# Reading a minibinder interface with a DUF2384 domain protein

Target, a DUF2384 domain-containing protein from Parvibium lacunae (possibly one domain of it): MRSSNLHQSMSDPIDMQEGTLMDAISILKNEYPGDEAWVNYLSVFADNLDAQDDKSQYLAVIPDKQLAAILAVKMGKNATIWFSSPCSALEKRTPKDVFENEPMGGRVLRTLLMRMPI

Starting design, a 74-residue minibinder: MSKKKLSKEELYEIMKEAYIEQGGSPEEFDMFSIEFLIKMAKENYDISADALASMEEEELKKYLKEAFKEEFPR

A model of the two together, with the target as the first chain:
Amino acid sequence: MRSSNLHQSMSDPIDMQEGTLMDAISILKNEYPGDEAWVNYLSVFADNLDAQDDKSQYLAVIPDKQLAAILAVKMGKNATIWFSSPCSALEKRTPKDVFENEPMGGRVLRTLLMRMPI
Amino acid sequence: MSKKKLSKEELYEIMKEAYIEQGGSPEEFDMFSIEFLIKMAKENYDISADALASMEEEELKKYLKEAFKEEFPR
């Protein structure tokens, strides 16, 4: 029982990121509902996803096919602007920076999107 | 009240009010930074942050509600 989340890793010197408990990006990463939930989320937008024409402009900026598609459905051309802009929910890091530089950064962005109303 | 130019913080809050009033959720708005919103306005409507900040507040909110309805349809 005591080992289930007693922060054995917290006494670990390599976990120097004090913000792990308060870090919004770590919270989003840990709250990722899983790949099945993500597929189900995308299925909600299936008709809109099938209706998209030119996806190449989104992929030039958003290098993940599923993220590019869902962001294009939800934001249109503003998706690439959003991906490249500071994001308050990401501690003012850009979604691009989080995706490219954060371990498991794609899950952070998926969690953020799945928390939004449909 | 005339000649009052909105700060970026004031502009952000008015944008949030307009987003919510036209049906957007406060949670969604937390994804938007002022930098994103300004760039969106410039690229979609060719209007600068300075121009938005100089609009009369009632006119600004009406303008923003229409823009948000167009850019984030429900």

The site on the target combines helical residues (K74, M75, K77, N78, I81, W82, L112 and R115) with two loop segments, S85 to S88 and M116 to P117. The binder meets it mainly with helix 2, helix 3 and the loop between them, joined by E71 and F72 near its C-terminus. Throughout, residues numbered 74 or higher belong to the target, and lower numbers belong to the binder.

Every structure and outcome here comes from a computer model of the interface, and none from an experiment. Each trial is compared with the parent sequence, the best design up to that point.

## Helix 2 and the loop that follows

Trial 1. The binder's E28, in helix 2, rests against the target's M116. What does E28L do?

Prediction: The variant is predicted to bind more weakly, so E28 stays. Leucine still meets M116 but finds no new partner. The contacts do not explain the decline, though they suggest that a nonpolar side chain beside methionine is not automatically a gain.

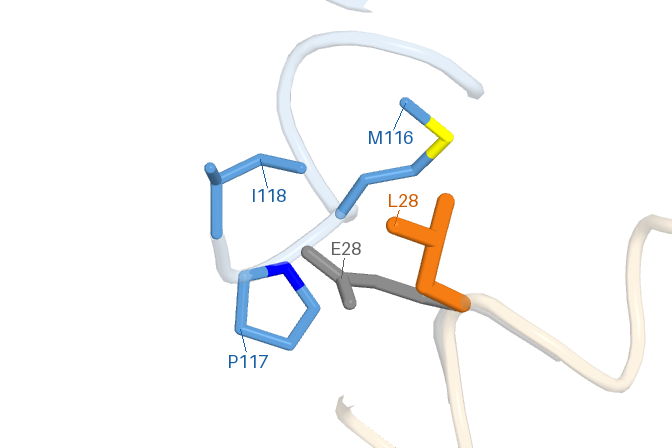
E28L near M116, P117 and I118, with the old side chain in gray, the new one in orange and the target's residues in blue. In every panel, a dashed line is a polar contact in that particular model; some don't hold up in repeat predictions, and the text doesn't count them.

Trial 2. F32, in the loop after helix 2, only grazes the target's M75, W82 and S88. How does F32K fare?

Prediction: Binding is predicted to be far weaker, and lysine is rejected. The model no longer places the binder with any certainty. The phenyl ring may shield a nonpolar surface or support the loop's shape, and a flexible, charged side chain would do either job poorly.

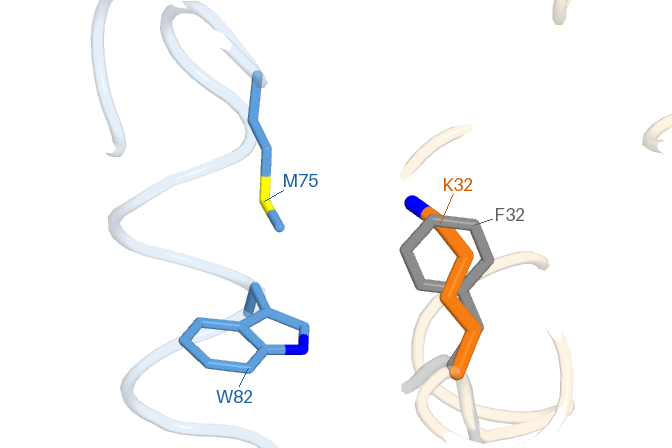
F32K overlaid on the parent's pose, with the target's M75 and W82.

Trial 3. E27, in helix 2, makes no consistent contact with the target. What follows from E27L?

Prediction: This design is predicted to bind more tightly and becomes the parent sequence. L27 brushes M116 and P117. Both are nonpolar, so they probably make better neighbors for leucine than for a carboxylate that prefers water.

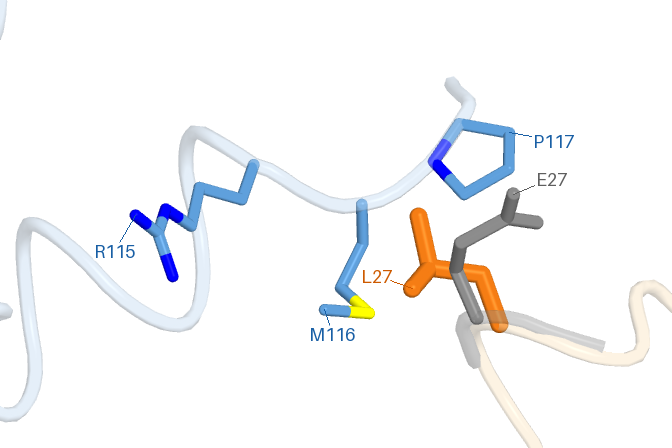
E27L beside the target's R115, M116 and P117.

Trial 4. M1, at the binder's N-terminus, has no lasting target contact. M31, in helix 2, nestles against W82, L112 and M116 and hydrogen-bonds to W82 through its backbone. What happens with M1N and M31L together?

Prediction: The pair is predicted to bind more tightly, and both substitutions are carried forward. N1 remains unengaged, while L31 keeps the same partners and the hydrogen bond. Leucine is less flexible than methionine and may lose less freedom on settling into this hydrophobic patch, but neither substitution is tested alone.

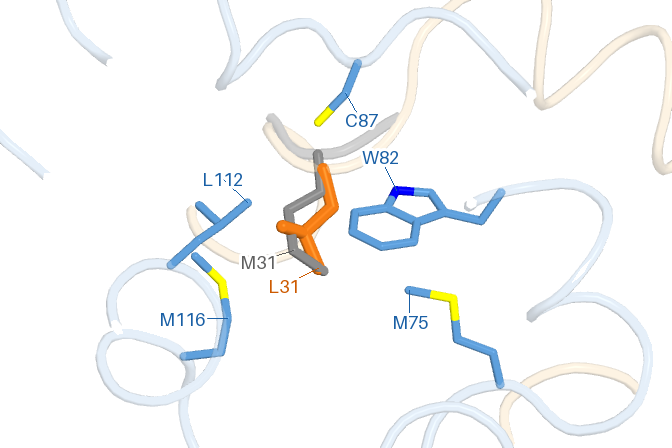
M31L among the target's M75, W82, C87, L112 and M116.

## Around the rim and beyond it

Trial 5. D30, in helix 2, forms a backbone-to-backbone hydrogen bond with the target's A89. What is the effect of D30M?

Prediction: Predicted binding is about the same, and the parent sequence stands. The hydrogen bond survives, as it needs no side-chain atoms, and methionine also lies against A89. Elsewhere Y12 gains a hydrogen bond to S88, while E28 loses touch with P117 and F72 with M75. The gains and losses may cancel.

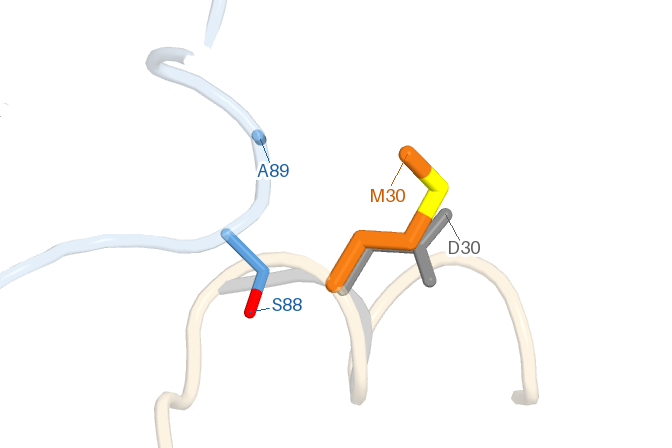
D30M next to the target's S88 and A89.

Trial 6. E35, in helix 3, contacts P86 and forms a salt bridge with K92. E71, in helix 5, hydrogen-bonds to N78. How does the design respond to E35D with E71L?

Prediction: It is predicted to bind much more weakly, and neither substitution is kept. D35 still meets P86 but loses the salt bridge, probably because it is one carbon shorter. L71 has no side-chain group for hydrogen bonding and only skims M75, K77 and N78. A new hydrogen bond from N44 to K77 does not compensate. Either lost polar contact, or both, could be responsible.

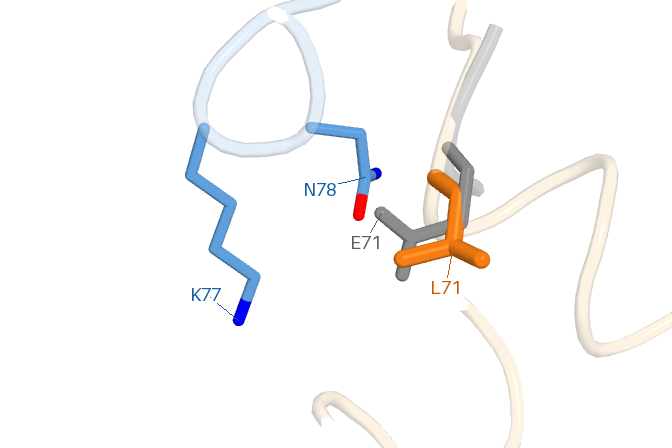
E71L near the target's K77 and N78.

Trial 7. L27 leans on M116, and in the current parent sequence the backbone of F32 hydrogen-bonds to S88. What comes of L27E plus F32M?

Prediction: Much weaker binding is predicted, so L27 and F32 remain. Neither new residue holds a contact with the target, and L31 stops nestling against W82. Restoring glutamate undoes the gain of trial 3, which likely explains part of the drop. Methionine may also be a poor stand-in for the rigid ring at position 32, though its share cannot be separated.

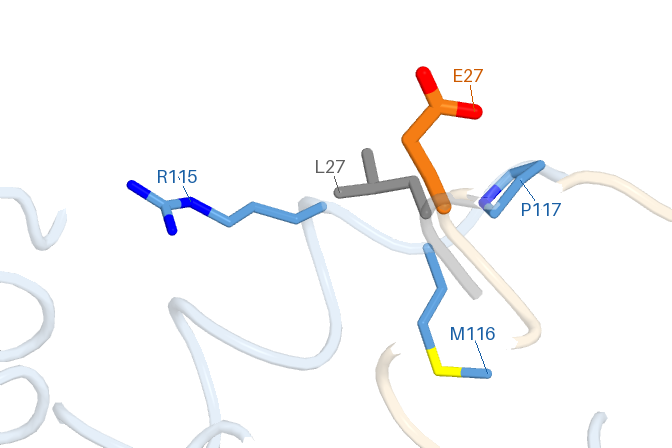
L27E alongside the target's R115, M116 and P117.

Trial 8. K4, in the binder's N-terminal loop, has no regular partner on the target. What does K4R do?

Prediction: The variant is predicted to bind about as well as before and is not adopted. Arginine finds no partner either. Exchanging one positive side chain for another away from the site presumably leaves the interface as it was.

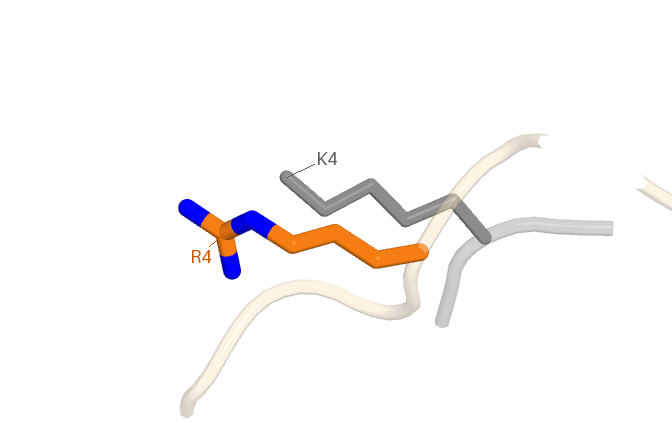
K4R, with no target residue close enough to be drawn.

Trial 9. Y19, in helix 1, makes no sustained contact with the target. How does Y19F compare?

Prediction: Binding is predicted to be essentially unchanged, and Y19 stays. Phenylalanine does not engage the target either. The ring is preserved, and the missing hydroxyl appears to matter little to the interface.

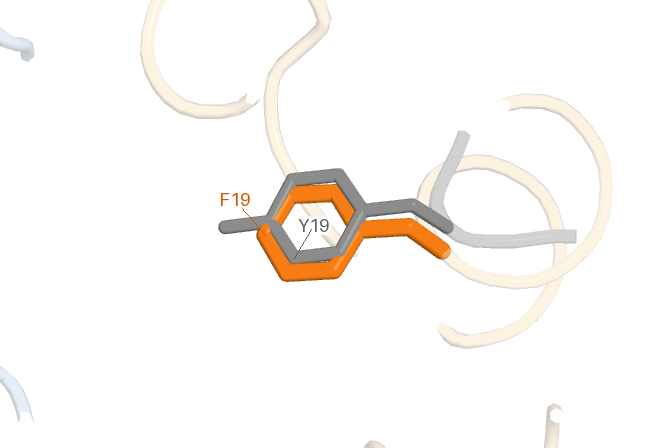
Y19F, shown without target residues because none lies near enough.

## Facing M116, I81 and the S88 loop

Trial 10. L27 contacts M116, and K39, in helix 3, lies along I81. What is the result of L27I with K39I?

Prediction: This pair is predicted to bind more weakly and is dropped. Each isoleucine keeps its predecessor's partner, so the contacts offer no explanation. Isoleucine branches next to the backbone and favors helices less than leucine or lysine does, which could matter at either position.

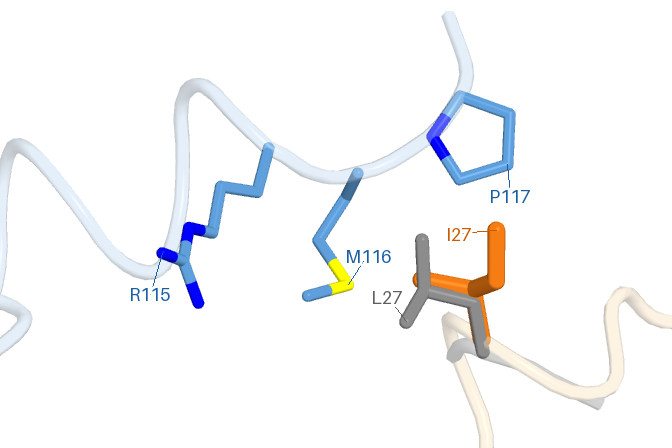
L27I with the target's R115, M116 and P117.

Trial 11. In the current parent sequence, E28 touches P117, and D30 has its backbone hydrogen bond to A89. What happens with E28W and D30Y?

Prediction: The model predicts little change in binding, and the parent sequence is retained. W28 spreads over K74, M116 and P117 and hydrogen-bonds to the backbone of P117. Y30 covers S88 and A89, and N44 comes to rest against K77. However, the backbone bond to A89 disappears, along with the E71 hydrogen bond to N78 and the F72 contact with M75. The large rings seem to trade existing interactions for new ones.

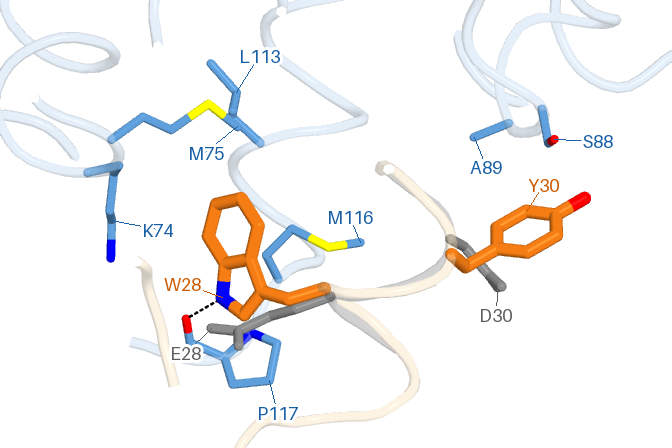
E28W and D30Y with the target's K74, M75, S88, A89, M116 and P117.

Trial 12. S33, in the loop before helix 3, sits against P86 and hydrogen-bonds to its backbone. F72 touches M75. How do S33I and F72Y fare together?

Prediction: The design is predicted to bind far more weakly, and both substitutions are discarded. No reliable binding arrangement emerges. Isoleucine lacks serine's hydroxyl and adds bulk close to the target's loop, which is a plausible cause, but the hydroxyl added at position 72 could also contribute.

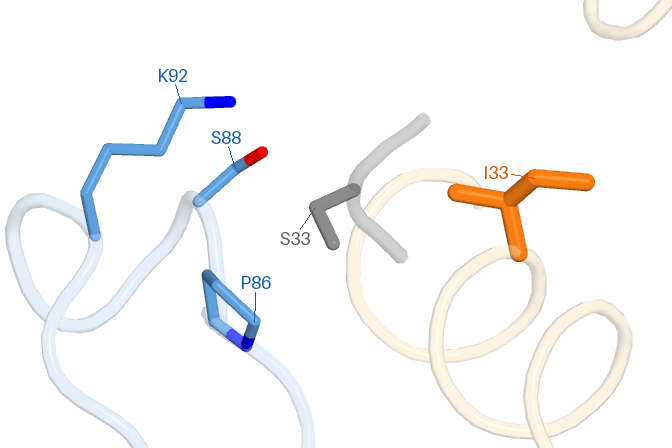
S33I overlaid on the parent's pose, near the target's P86, S88 and K92.

Trial 13. E28 touches P117, while A41, in helix 3, has no persistent target contact. What follows from E28F with A41F?

Prediction: Tighter binding is predicted, and both substitutions enter the parent sequence. F28 lies across K74, M75 and M116, and F32 now rests on M75 too. F41 does not engage the target. A phenyl ring may span the two methionines in a way that leucine does not in trial 1 and tryptophan does not in trial 11. Still, F41 could act through the binder's own fold, so the credit remains with the pair.

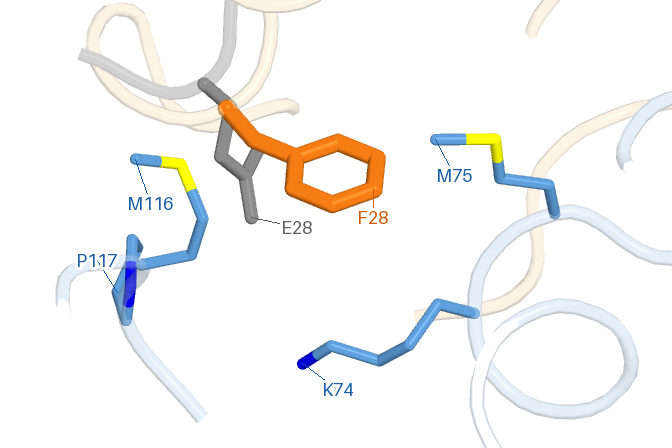
E28F among the target's K74, M75, M116 and P117.

## Along the target's N78 helix and P86 loop

Trial 14. N44, in helix 3, hydrogen-bonds to N78. What does N44Q do?

Prediction: The variant is predicted to bind about equally well, so N44 is kept. The longer amide preserves the bond to N78 and also reaches K77, but E71 loses the salt bridge it makes with K77 in the parent sequence. One contact with this lysine appears to offset another.

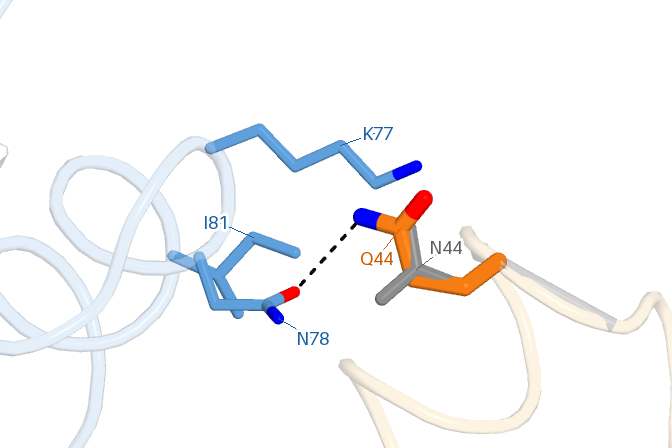
N44Q near the target's K77, N78 and I81.

Trial 15. S33 hydrogen-bonds to the backbone of P86. What is the effect of S33Y on its own?

Prediction: Binding is predicted to weaken sharply, and serine stays. Tyrosine touches P86, C87, S88 and K92 and hydrogen-bonds to K92, but the bond to the P86 backbone is gone. F32 also loses M75, and E71 loses its salt bridge with K77. The bulky ring probably shifts the binder out of its close fit, a reading consistent with trial 12.

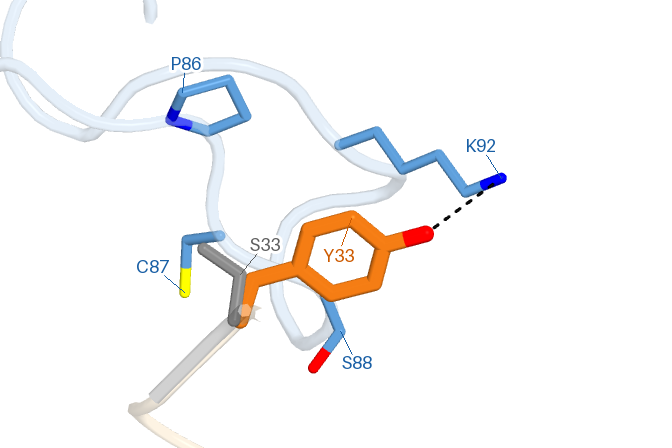
S33Y beside the target's P86, C87, S88 and K92.

Trial 16. L31 sits against W82, L112 and M116, with a backbone hydrogen bond to W82. F36, in helix 3, covers N78, I81 and W82. What comes of L31V with F36I?

Prediction: The variant is predicted to bind much more weakly and is set aside. The model cannot settle on a trustworthy placement. Both replacements are smaller and branch near the backbone, so they may leave gaps around W82, although their separate effects are unknown.

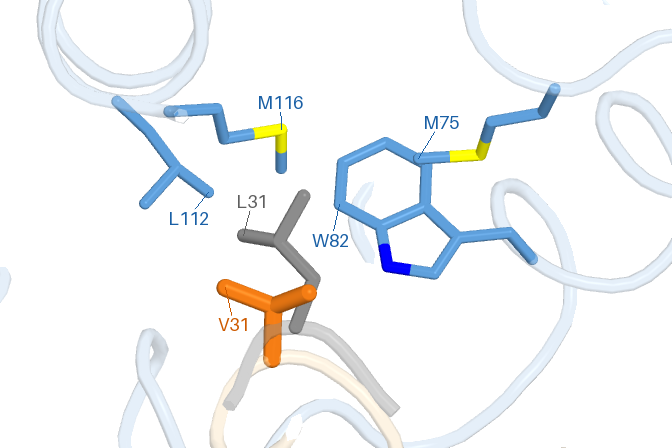
L31V with the target's M75, W82, L112 and M116.

## What this target wants from a binder

The best design overall comes from trial 13 and carries M1N, E27L, E28F, M31L and A41F. Its interface is modelled with confidence, and it is predicted to bind far more tightly than the starting design.

Final sequence: NSKKKLSKEELYEIMKEAYIEQGGSPLFFDLFSIEFLIKMFKENYDISADALASMEEEELKKYLKEAFKEEFPR

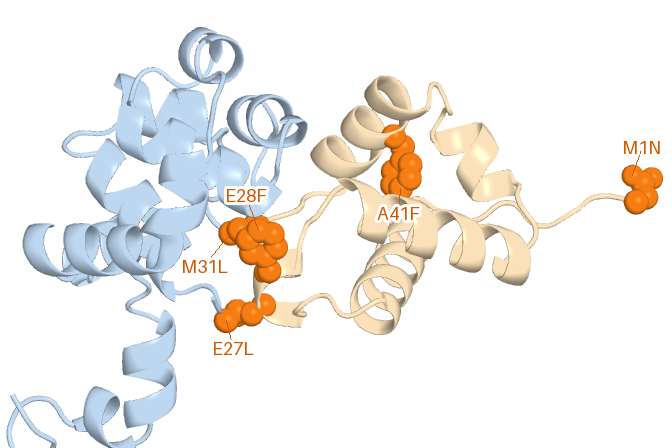
The whole final complex, with the target in pale blue, the binder in pale orange and the side chains that differ from the start as orange spheres.

The predictions favor a hydrophobic center that covers the target's M75, W82, L112 and M116. The binder supplies it with leucine at 31 and phenylalanine at 32 and 36. Leucine at 27 extends it to M116 and P117 and is the only gain traced to a single substitution. Phenylalanine at 28 reaches K74, M75 and M116, though its predicted benefit is seen only together with A41F.

Around that center, the predictions favor polar side chains of the right reach: a small serine at 33 for the P86 backbone, an amide at 44 for N78, and glutamate at 71 for K77 and N78. Glutamate at 35 and lysine at 39 also look worth keeping, though they, like E71 and F36, are changed only in pairs. Positions 4, 19 and 30 tolerate the single substitutions tried.

The models argue against glutamate at 27, leucine at 28, lysine at 32, bulk at 33, and shrinking both side chains at 31 and 36. They also caution against adding contacts for their own sake, since a larger residue that touches more of this target can displace interactions already in place.